# Reading a minibinder interface on a plant phosphotransfer protein

A single phenylalanine lies among the aliphatic and polar side chains of a largely helical site on our target, a histidine-containing phosphotransfer protein from flowering plants. Its partner here is an 89-residue minibinder. Every structure and outcome below is a computer prediction, untested by experiment.

Target sequence: MLGLGAARLEADMNRLMALLFHQGVLDEQFMQLQQLQDESSPNFVSEVISIYFRESEKLLKNLRSLLLRADRECTDYTKIGIHLNQLMGSSSSIGAKRVRTVCLAFRAASEHSNWSGCLRSLEVLEHEYCYLKTKLHELFQMEQHRVMAAGARYHPALS

Starting binder: MSRFQEIMRYLLNDPELYRLVMSRGADVIAAVRDDDDDDGEEDAEAIEEQFARYIERYPGLLKIMSPDAAERFVDKILRRVVEIVRERR

In silico complex, binder last:
């Protein structure tokens, strides 16, 4: 009886994962990251992704500040490129394929000092990042609920 | 410097991160060589190969982690790599 809740949540998680891979939001590197998690580290992936979110948001804030200066002719495209390389690298490491792809387009615009191309890319990047964050948060909420449901099944007072 | 060490220095491109990663790797590889009877050297070589394959996917993530978090992440990679190598035999 109690195991049906955990099994349903696992099925829902698998369907969400399949959707994210089909959409190209995630690539196989995310599965490699998941394979590092085991019963000795049940929160490993969520902890790594929390670090990714925290640092990515710092980078996005810095990118916005660099582009939305009062004097657009003084835009520091070198620093923009540094932030993009960092975000692109961490996104590749977790399998965030669409975020990484937008970072590449953004970097190309910055290499040509193309302010309007950079602003367009930043807007796309922010949207793609928000979509990724929302979907991974949903995934981790399902995982958290699944663990709770399995714990209730395992609770000694109920057995 | 071995080919493995050259590859890892290039992949990590950060002296402090390189030292951390290679120190953890060396400890595990030494333990594997000491622990196995006839297969220790073959396992160590397979672990180095597999470890490099894993690390090449993570330098961007490792660079944003605190040293303590990076150490724990590398240890998790190493544990998984040892597991994979021993299971294939």
């Amino acid at each position: 009886m109690l195991g049906l809740g955990a099994a349903r949540l696992e099925a829902d998680m698998n369907r969400l994962m399949a959707l994210l891979f089909h959409q190209g939001v995630l690539d196989e590197q995310f599965m490699q990251l998941q394979q590092l998690q085991d019963e000795s580290s049940p929160n490993f992936v969520s902890e790594v992704i929390s670090i990714y979110f925290r640092e990515s948001e710092k980078l996005l804030k810095n990118l916005r500040s660099l582009l939305l200066r009062a004097d657009r002719e003084c835009t520091d495209y070198t620093k923009i490129g540094i932030h993009l390389n960092q975000l692109m690298g961490s996104s590749s490491s977790i399998g965030a394929k669409r975020v990484r792809t937008v970072c590449l387009a953004f970097r190309a615009a910055s290499e040509h000092s193309n302010w309007s191309g950079c602003l367009r890319s930043l807007e796309v990047l922010e949207h793609e990042y928000c979509y990724l964050k929302t979907k991974l948060h949903e995934l981790f909420q399902m995982e958290q609920h699944r663990v709770m449901a399995a714990g209730a099944r395992y609770h000694p007072a109920l057995s | 410097m071995s080919r493995f060490q050259e590859i890892m220095r290039y992949l990590l491109n950060d002296p402090e991160l390189y030292r951390l990663v290679m120190s953890r790797g060396a400890d595990v590889i030494a333990a594997v060589r000491d622990d196995d009877d006839d297969d220790g050297e073959e396992d160590a070589e397979a672990i180095e190969e597999q470890f490099a394959r894993y690390i090449e996917r993570y330098p961007g993530l490792l660079k944003i982690m605190s040293p303590d978090a990076a150490e724990r992440f590398v240890d998790k990679i190493l544990r998984r790599v040892v597991e994979i190598v021993r299971e294939r035999r």

The binder initially meets the target through helix 3, helix 4 and the loop between them. Mutations always refer to the binder, and each variant is built on and compared with the incumbent, the leading design at that point.

## The helix 3 face

G60Y and L61T alter neighbors. Binder Gly60 only grazes target Gly89, Ser90 and Ser93, while Leu61 rests against target Val48, Ser93 and Ile94, its backbone hydrogen bonding to Ser93. Does this pair leave predicted binding unchanged?

Result: No, predicted binding falls sharply, and the incumbent stays. The variant has no reliable placement on the target. Tyrosine may crowd a close approach, or threonine may cover the hydrophobic patch poorly.

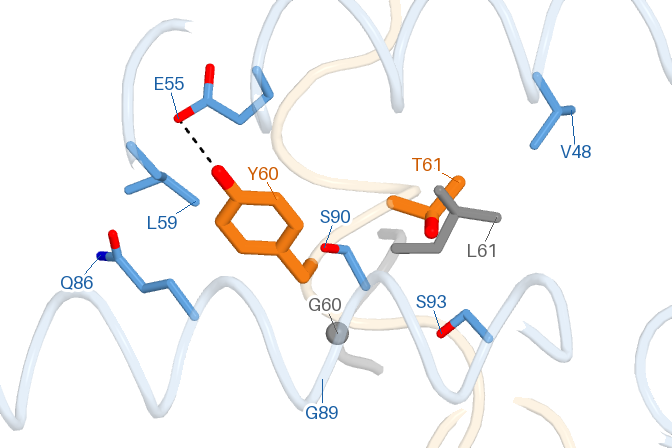
L61T and G60Y near target Val48, Gly89, Ser90 and Ser93, with old side chains gray, new ones orange and target residues blue. Here and below, any dashes link polar atoms that lie close in one sampled model; the text follows the consensus of the predictions, so the two can differ.

## Around target Phe44

D38G changes a binder loop aspartate with no lasting target contact. F73L changes a ring lying against target Leu33, Leu36, Phe44 and Val48. Can these mutations be regarded as beneficial?

Result: Yes, they are predicted to help, and both enter the incumbent. Binder Gly38 makes no steady contact, and Leu73 touches only target Phe44. Binder Arg57 trades its hydrogen bond to target Gln29 for bonds to Ser92 and a salt bridge with Asp27, while binder Tyr58 and Met65 lose contact with target Ser93 and Val48, respectively. The smaller leucine may let the helices settle differently, though neither mutation is tested alone.

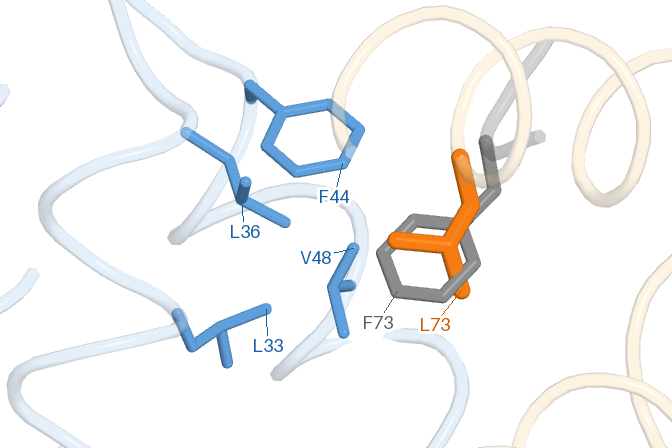
F73L beside target Leu33, Leu36, Phe44 and Val48.

L73N and K76N replace that leucine and a nearby lysine. Binder Lys76 lies along target Leu36 and Phe44, forms a salt bridge with target Asp38 and hydrogen bonds to Ser41. After these mutations, how well is the binder expected to bind?

Result: Probably far less well, so both are dropped. No dependable complex emerges. Short, neutral asparagines plausibly supply neither the hydrophobic cover for target Phe44 nor the charge for Asp38.

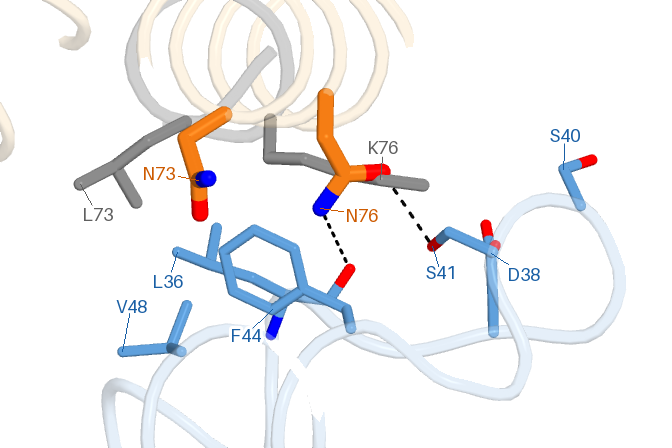
K76N and L73N near target Leu36, Asp38, Ser41 and Phe44.

## The helix ends and connecting loop

I64P replaces a binder isoleucine touching target Ile51 and Glu55, and R72H replaces an arginine paired with target Glu47. Is the variant predicted to bind better or worse than the incumbent?

Result: Much worse, and it is set aside. Its position on the target is uncertain. Proline could distort the end of helix 3, and mostly neutral histidine is a poor substitute in a salt bridge.

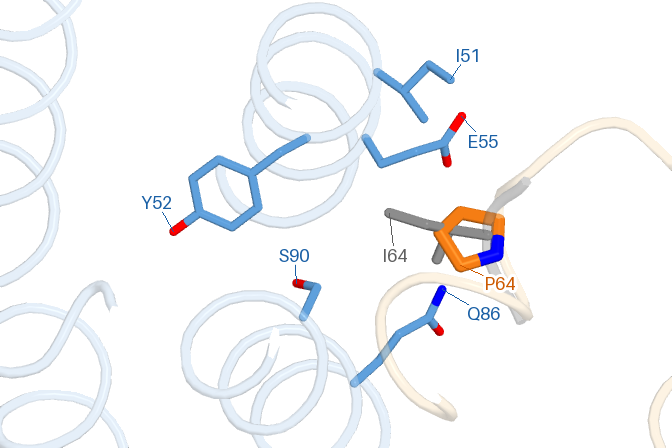
I64P near target Ile51, Tyr52 and Glu55.

R57Y and M65F introduce aromatic rings. Binder Arg57 engages target Asp27, Gln29, Ser92 and Ser93, and Met65 touches target Ile51. What are these mutations likely to do to binding?

Result: Likely diminish it, so the incumbent holds. Binder Tyr57 keeps the contact with target Gln29 and the backbone bond to Ser93, but loses Asp27 and Ser92. Phe65 reaches target Val48 as well as Ile51. The lost polar interactions may outweigh that extra packing.

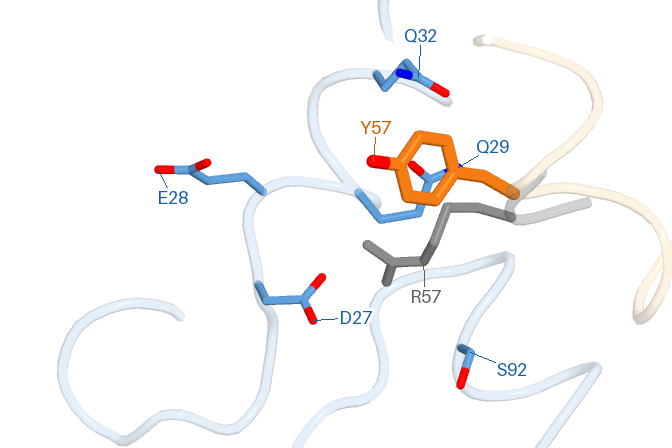
R57Y near target Asp27, Glu28, Gln29 and Ser92.

A69F enlarges a binder alanine that just brushes target Ile51. K76Y replaces the lysine spanning target Leu36, Asp38, Ser41 and Phe44. Does predicted binding go up, go down or stay flat?

Result: Down, steeply, and neither is kept. The binder cannot be placed with confidence. Tyrosine lacks the charge to pair with target Asp38, and the phenylalanine may not have room.

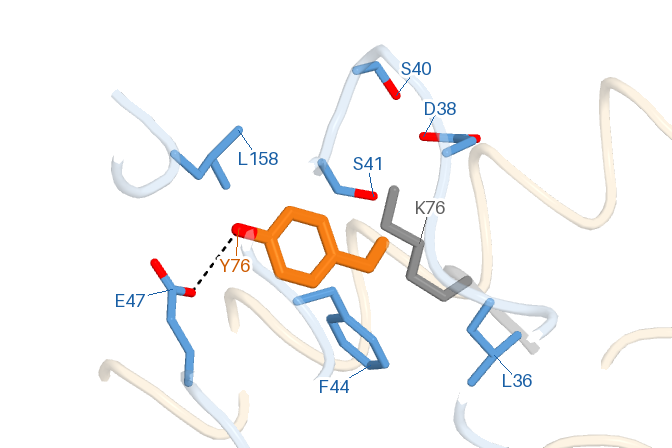
K76Y near target Leu36, Asp38, Ser41 and Phe44.

## Along the target's glutamines and leucines

Q5E changes a residue in binder helix 1 with no persistent target contact. Y58F removes the hydroxyl from a tyrosine that leans on and hydrogen bonds to target Gln29. Do these mutations leave predicted binding unchanged?

Result: No, predicted binding goes up, and this variant becomes the incumbent. Binder Glu5 remains out of contact. Phe58 touches target Gln29 and Leu33, and its backbone bonds to Ser93. Binder Tyr54 gains target Leu36 and a bond to the Gln32 backbone, while Arg79 loses a salt bridge with target Asp38. A plain ring may suit the neighborhood of Leu33, although Q5E could also contribute.

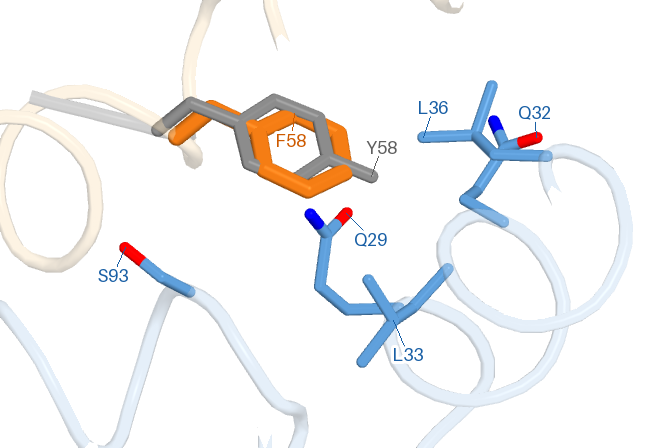
Y58F among target Gln29, Gln32, Leu33, Leu36 and Ser93.

## Across the hydrophobic patch and its rim

I64L and K76R are conservative swaps. Binder Ile64 touches target Ile51 and Glu55. Lys76 has its earlier partners, now including a hydrogen bond to the backbone of target Leu36. Can this pair be regarded as beneficial?

Result: No, it is predicted to be detrimental and is discarded. Binder Arg76 reproduces the lysine's interactions, while Leu64 keeps target Glu55 but loses Ile51. This suggests that isoleucine's branching fits better, without clearing the arginine of blame.

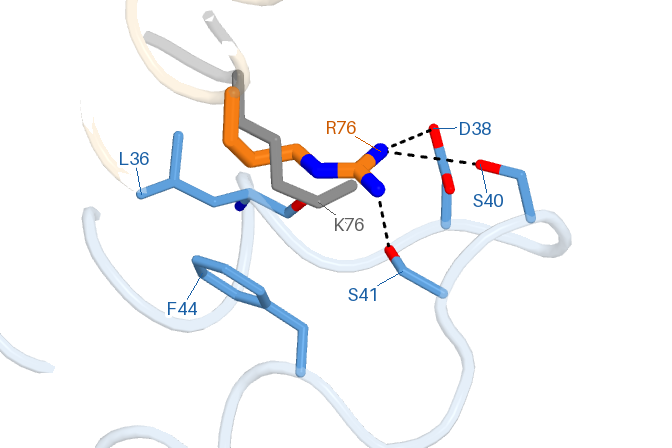
K76R beside target Leu36, Asp38, Ser41 and Phe44.

M65I changes the binder methionine on target Ile51, and K76Y again replaces the lysine paired with target Asp38. How well should this variant bind?

Result: Probably much less well than the incumbent, which remains. No trustworthy arrangement is found. K76Y has now fared badly alongside different mutations, casting suspicion on the lost charge, though stiffer isoleucine may also disturb the loop.

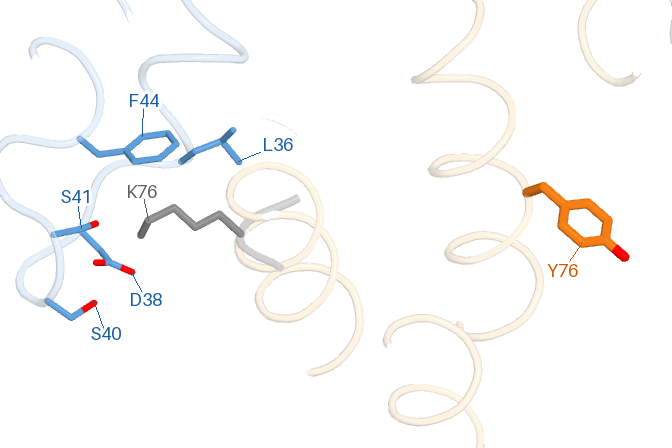
K76Y overlaid on the earlier design's pose, near target Leu36, Asp38, Ser41 and Phe44.

L61W enlarges the binder leucine on target Val48, Ser93 and Ile94. R80Q shortens an arginine lying against target Leu36. Do they leave predicted binding better or worse?

Result: Far worse, and both are rejected. The docking is too uncertain to yield contacts. Tryptophan may overfill a space suited to leucine, and glutamine may cover target Leu36 less well.

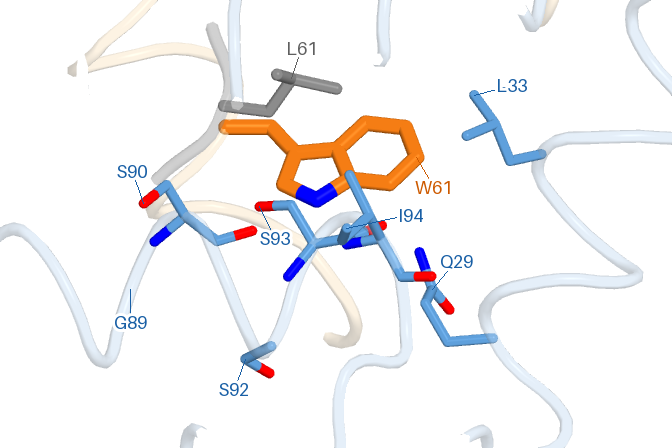
L61W overlaid on the earlier design's pose, near target Leu33, Ser90, Ser93 and Ile94.

Y54N replaces a binder tyrosine that touches target Gln32 and Leu36 and bonds to the Gln32 backbone. I64N replaces the isoleucine on target Ile51 and Glu55. What is the likely effect on binding?

Result: A large predicted loss, so the incumbent stands. The variant finds no convincing seat. Both mutations exchange broad packing surfaces for small amides, which probably loosens helix 3.

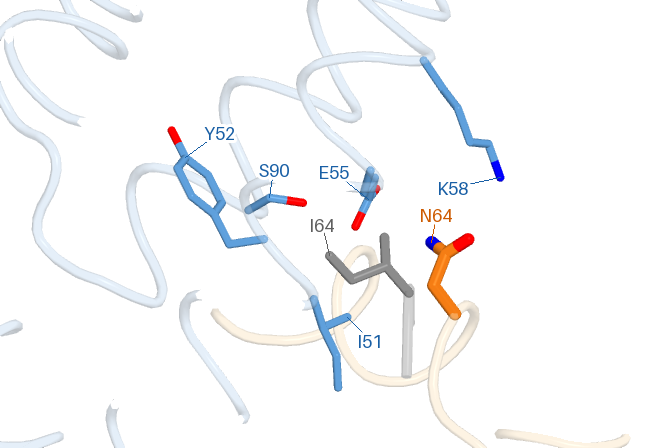
I64N near target Ile51, Tyr52 and Glu55.

L61Y puts a ring in place of the binder leucine touching target Val48, Ser93 and Ile94. I77V trims an isoleucine on target Leu36. Is predicted binding up, down or flat?

Result: Far down, and neither carries forward. Again the complex is poorly defined. Smaller and larger replacements of binder Leu61 have all accompanied large losses, suggesting a close fit there, though each came with a second mutation.

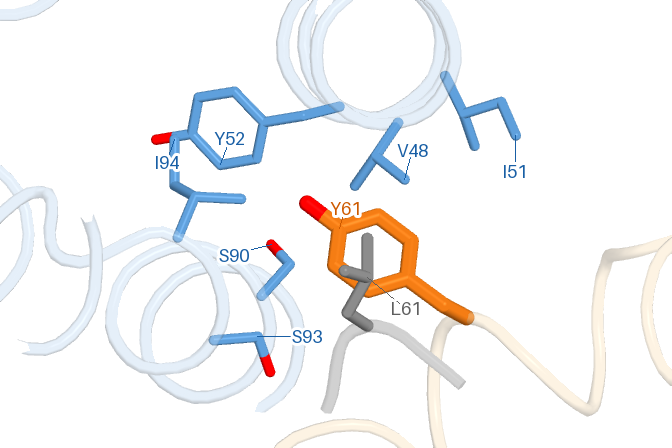
L61Y near target Val48, Tyr52, Ser93 and Ile94.

R57H replaces the binder arginine, which now forms salt bridges with target Asp27 and Glu28, touches Gln29 and bonds to Ser92 and Ser93, while lying near the like-charged Arg100. I77M changes the isoleucine on target Leu36. Do they leave predicted binding unchanged?

Result: No, predicted binding drops heavily, and the incumbent is retained. Binder His57 keeps only target Gln29 and a backbone bond to Ser93, while Met77 still touches target Leu36. Binder Tyr54 loses target Gln32, and Phe58 loses its bond to Ser93. As with R57Y, losing the long, charged side chain is a plausible cause.

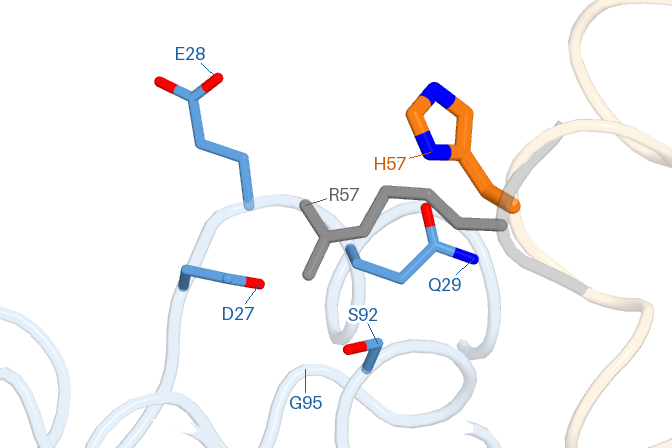
R57H near target Asp27, Glu28, Gln29 and Ser92.

M65F and L73M change the binder residues touching target Ile51 and Phe44, respectively. Can these hydrophobic exchanges be regarded as beneficial?

Result: No, they are predicted to be strongly detrimental, and both are dropped. No reliable binding geometry appears. Phe65 allowed a defined complex earlier, so Met73 or the combination may be responsible, but there are no contacts to settle it.

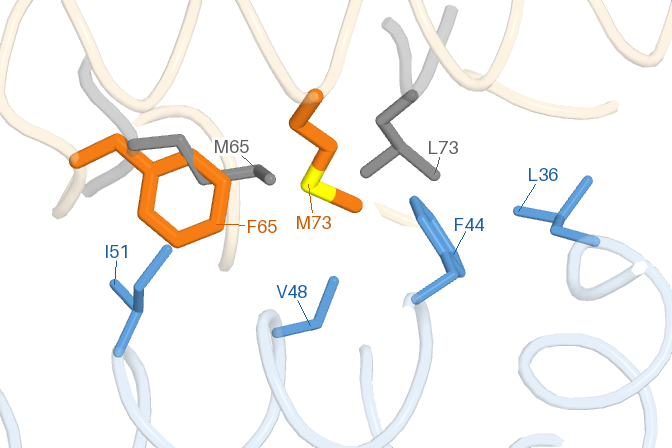
M65F and L73M near target Leu36, Phe44, Val48 and Ile51.

## Near target Ser93

G40S and P59G both fall in helix 3. Binder Gly40 has no sustained target contact, and Pro59 only skims target Ser93. After these mutations, how well is the binder expected to bind?

Result: Probably better than before, and the variant becomes the incumbent. Binder Ser40 stays out of contact, and Gly59 still only skims target Ser93. Elsewhere, binder Phe58 gains target Gln32, Ile64 gains Gln86 and Met65 regains Val48, while Tyr54 gives up its packing with target Gln32 and Leu36 and its bond to the Gln32 backbone. Direct contacts at the mutated positions do not explain the gain, which may come from an adjustment of the helix.

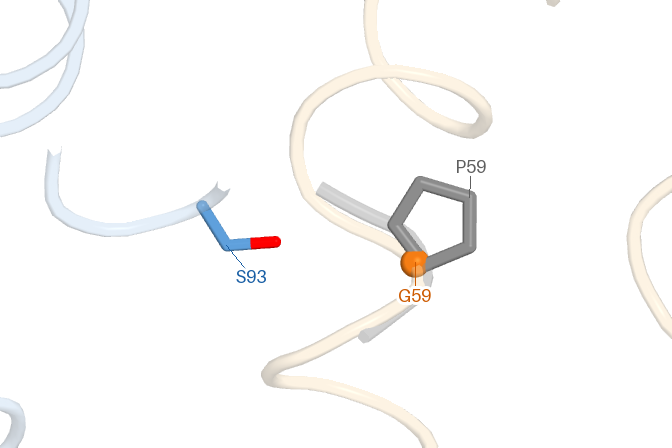
P59G beside target Ser93.

## What this target wants from a binder

That variant is the best overall, carrying Q5E, D38G, G40S, Y58F, P59G and F73L. It is predicted to bind far better than the starting design, with a confidently modelled interface.

Final binder: MSRFEEIMRYLLNDPELYRLVMSRGADVIAAVRDDDDGDSEEDAEAIEEQFARYIERFGGLLKIMSPDAAERLVDKILRRVVEIVRERR

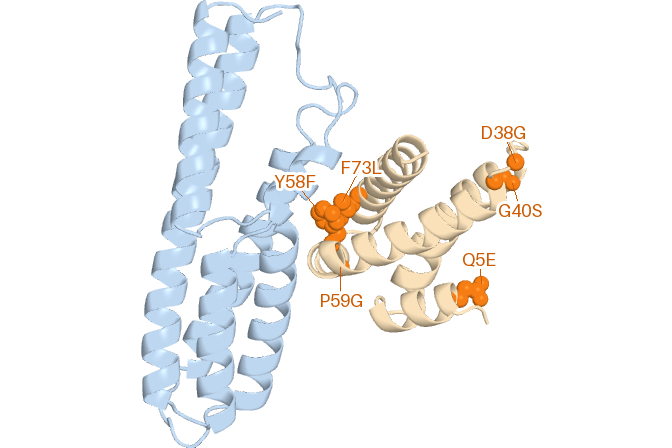
The whole final complex, with the target pale blue, the binder pale orange and side chains that differ from the start as orange spheres.

The predictions favor a hydrophobic center with closely matched shapes. Binder Leu61 covers target Val48, Ser93 and Ile94, and Phe58 meets target Gln32, Leu33 and Leu36. Binder Leu73 faces target Phe44, Ile77 faces Leu36, and flexible Met65 spans Val48 and Ile51. Branched Ile64 lies against target Glu55 and Gln86.

Around that center, they favor long, positive side chains. Binder Lys76 and Arg79 pair with target Asp38, while Arg80 bonds to target Gln35 and rests on Leu36. Arginine is also preferred at binder position 57, although the final model shows only its backbone bond to target Ser93. The backbones of binder Gly60 and Leu61 bond to that same serine, and Tyr54 bonds to target Gln32.

The predictions disfavor resizing binder Leu61, removing the charge at 57 or 76, putting proline at 64, and replacing packing residues with asparagine. Because mutations always come in pairs here, these preferences are inferences, best supported where different variants at one position agree.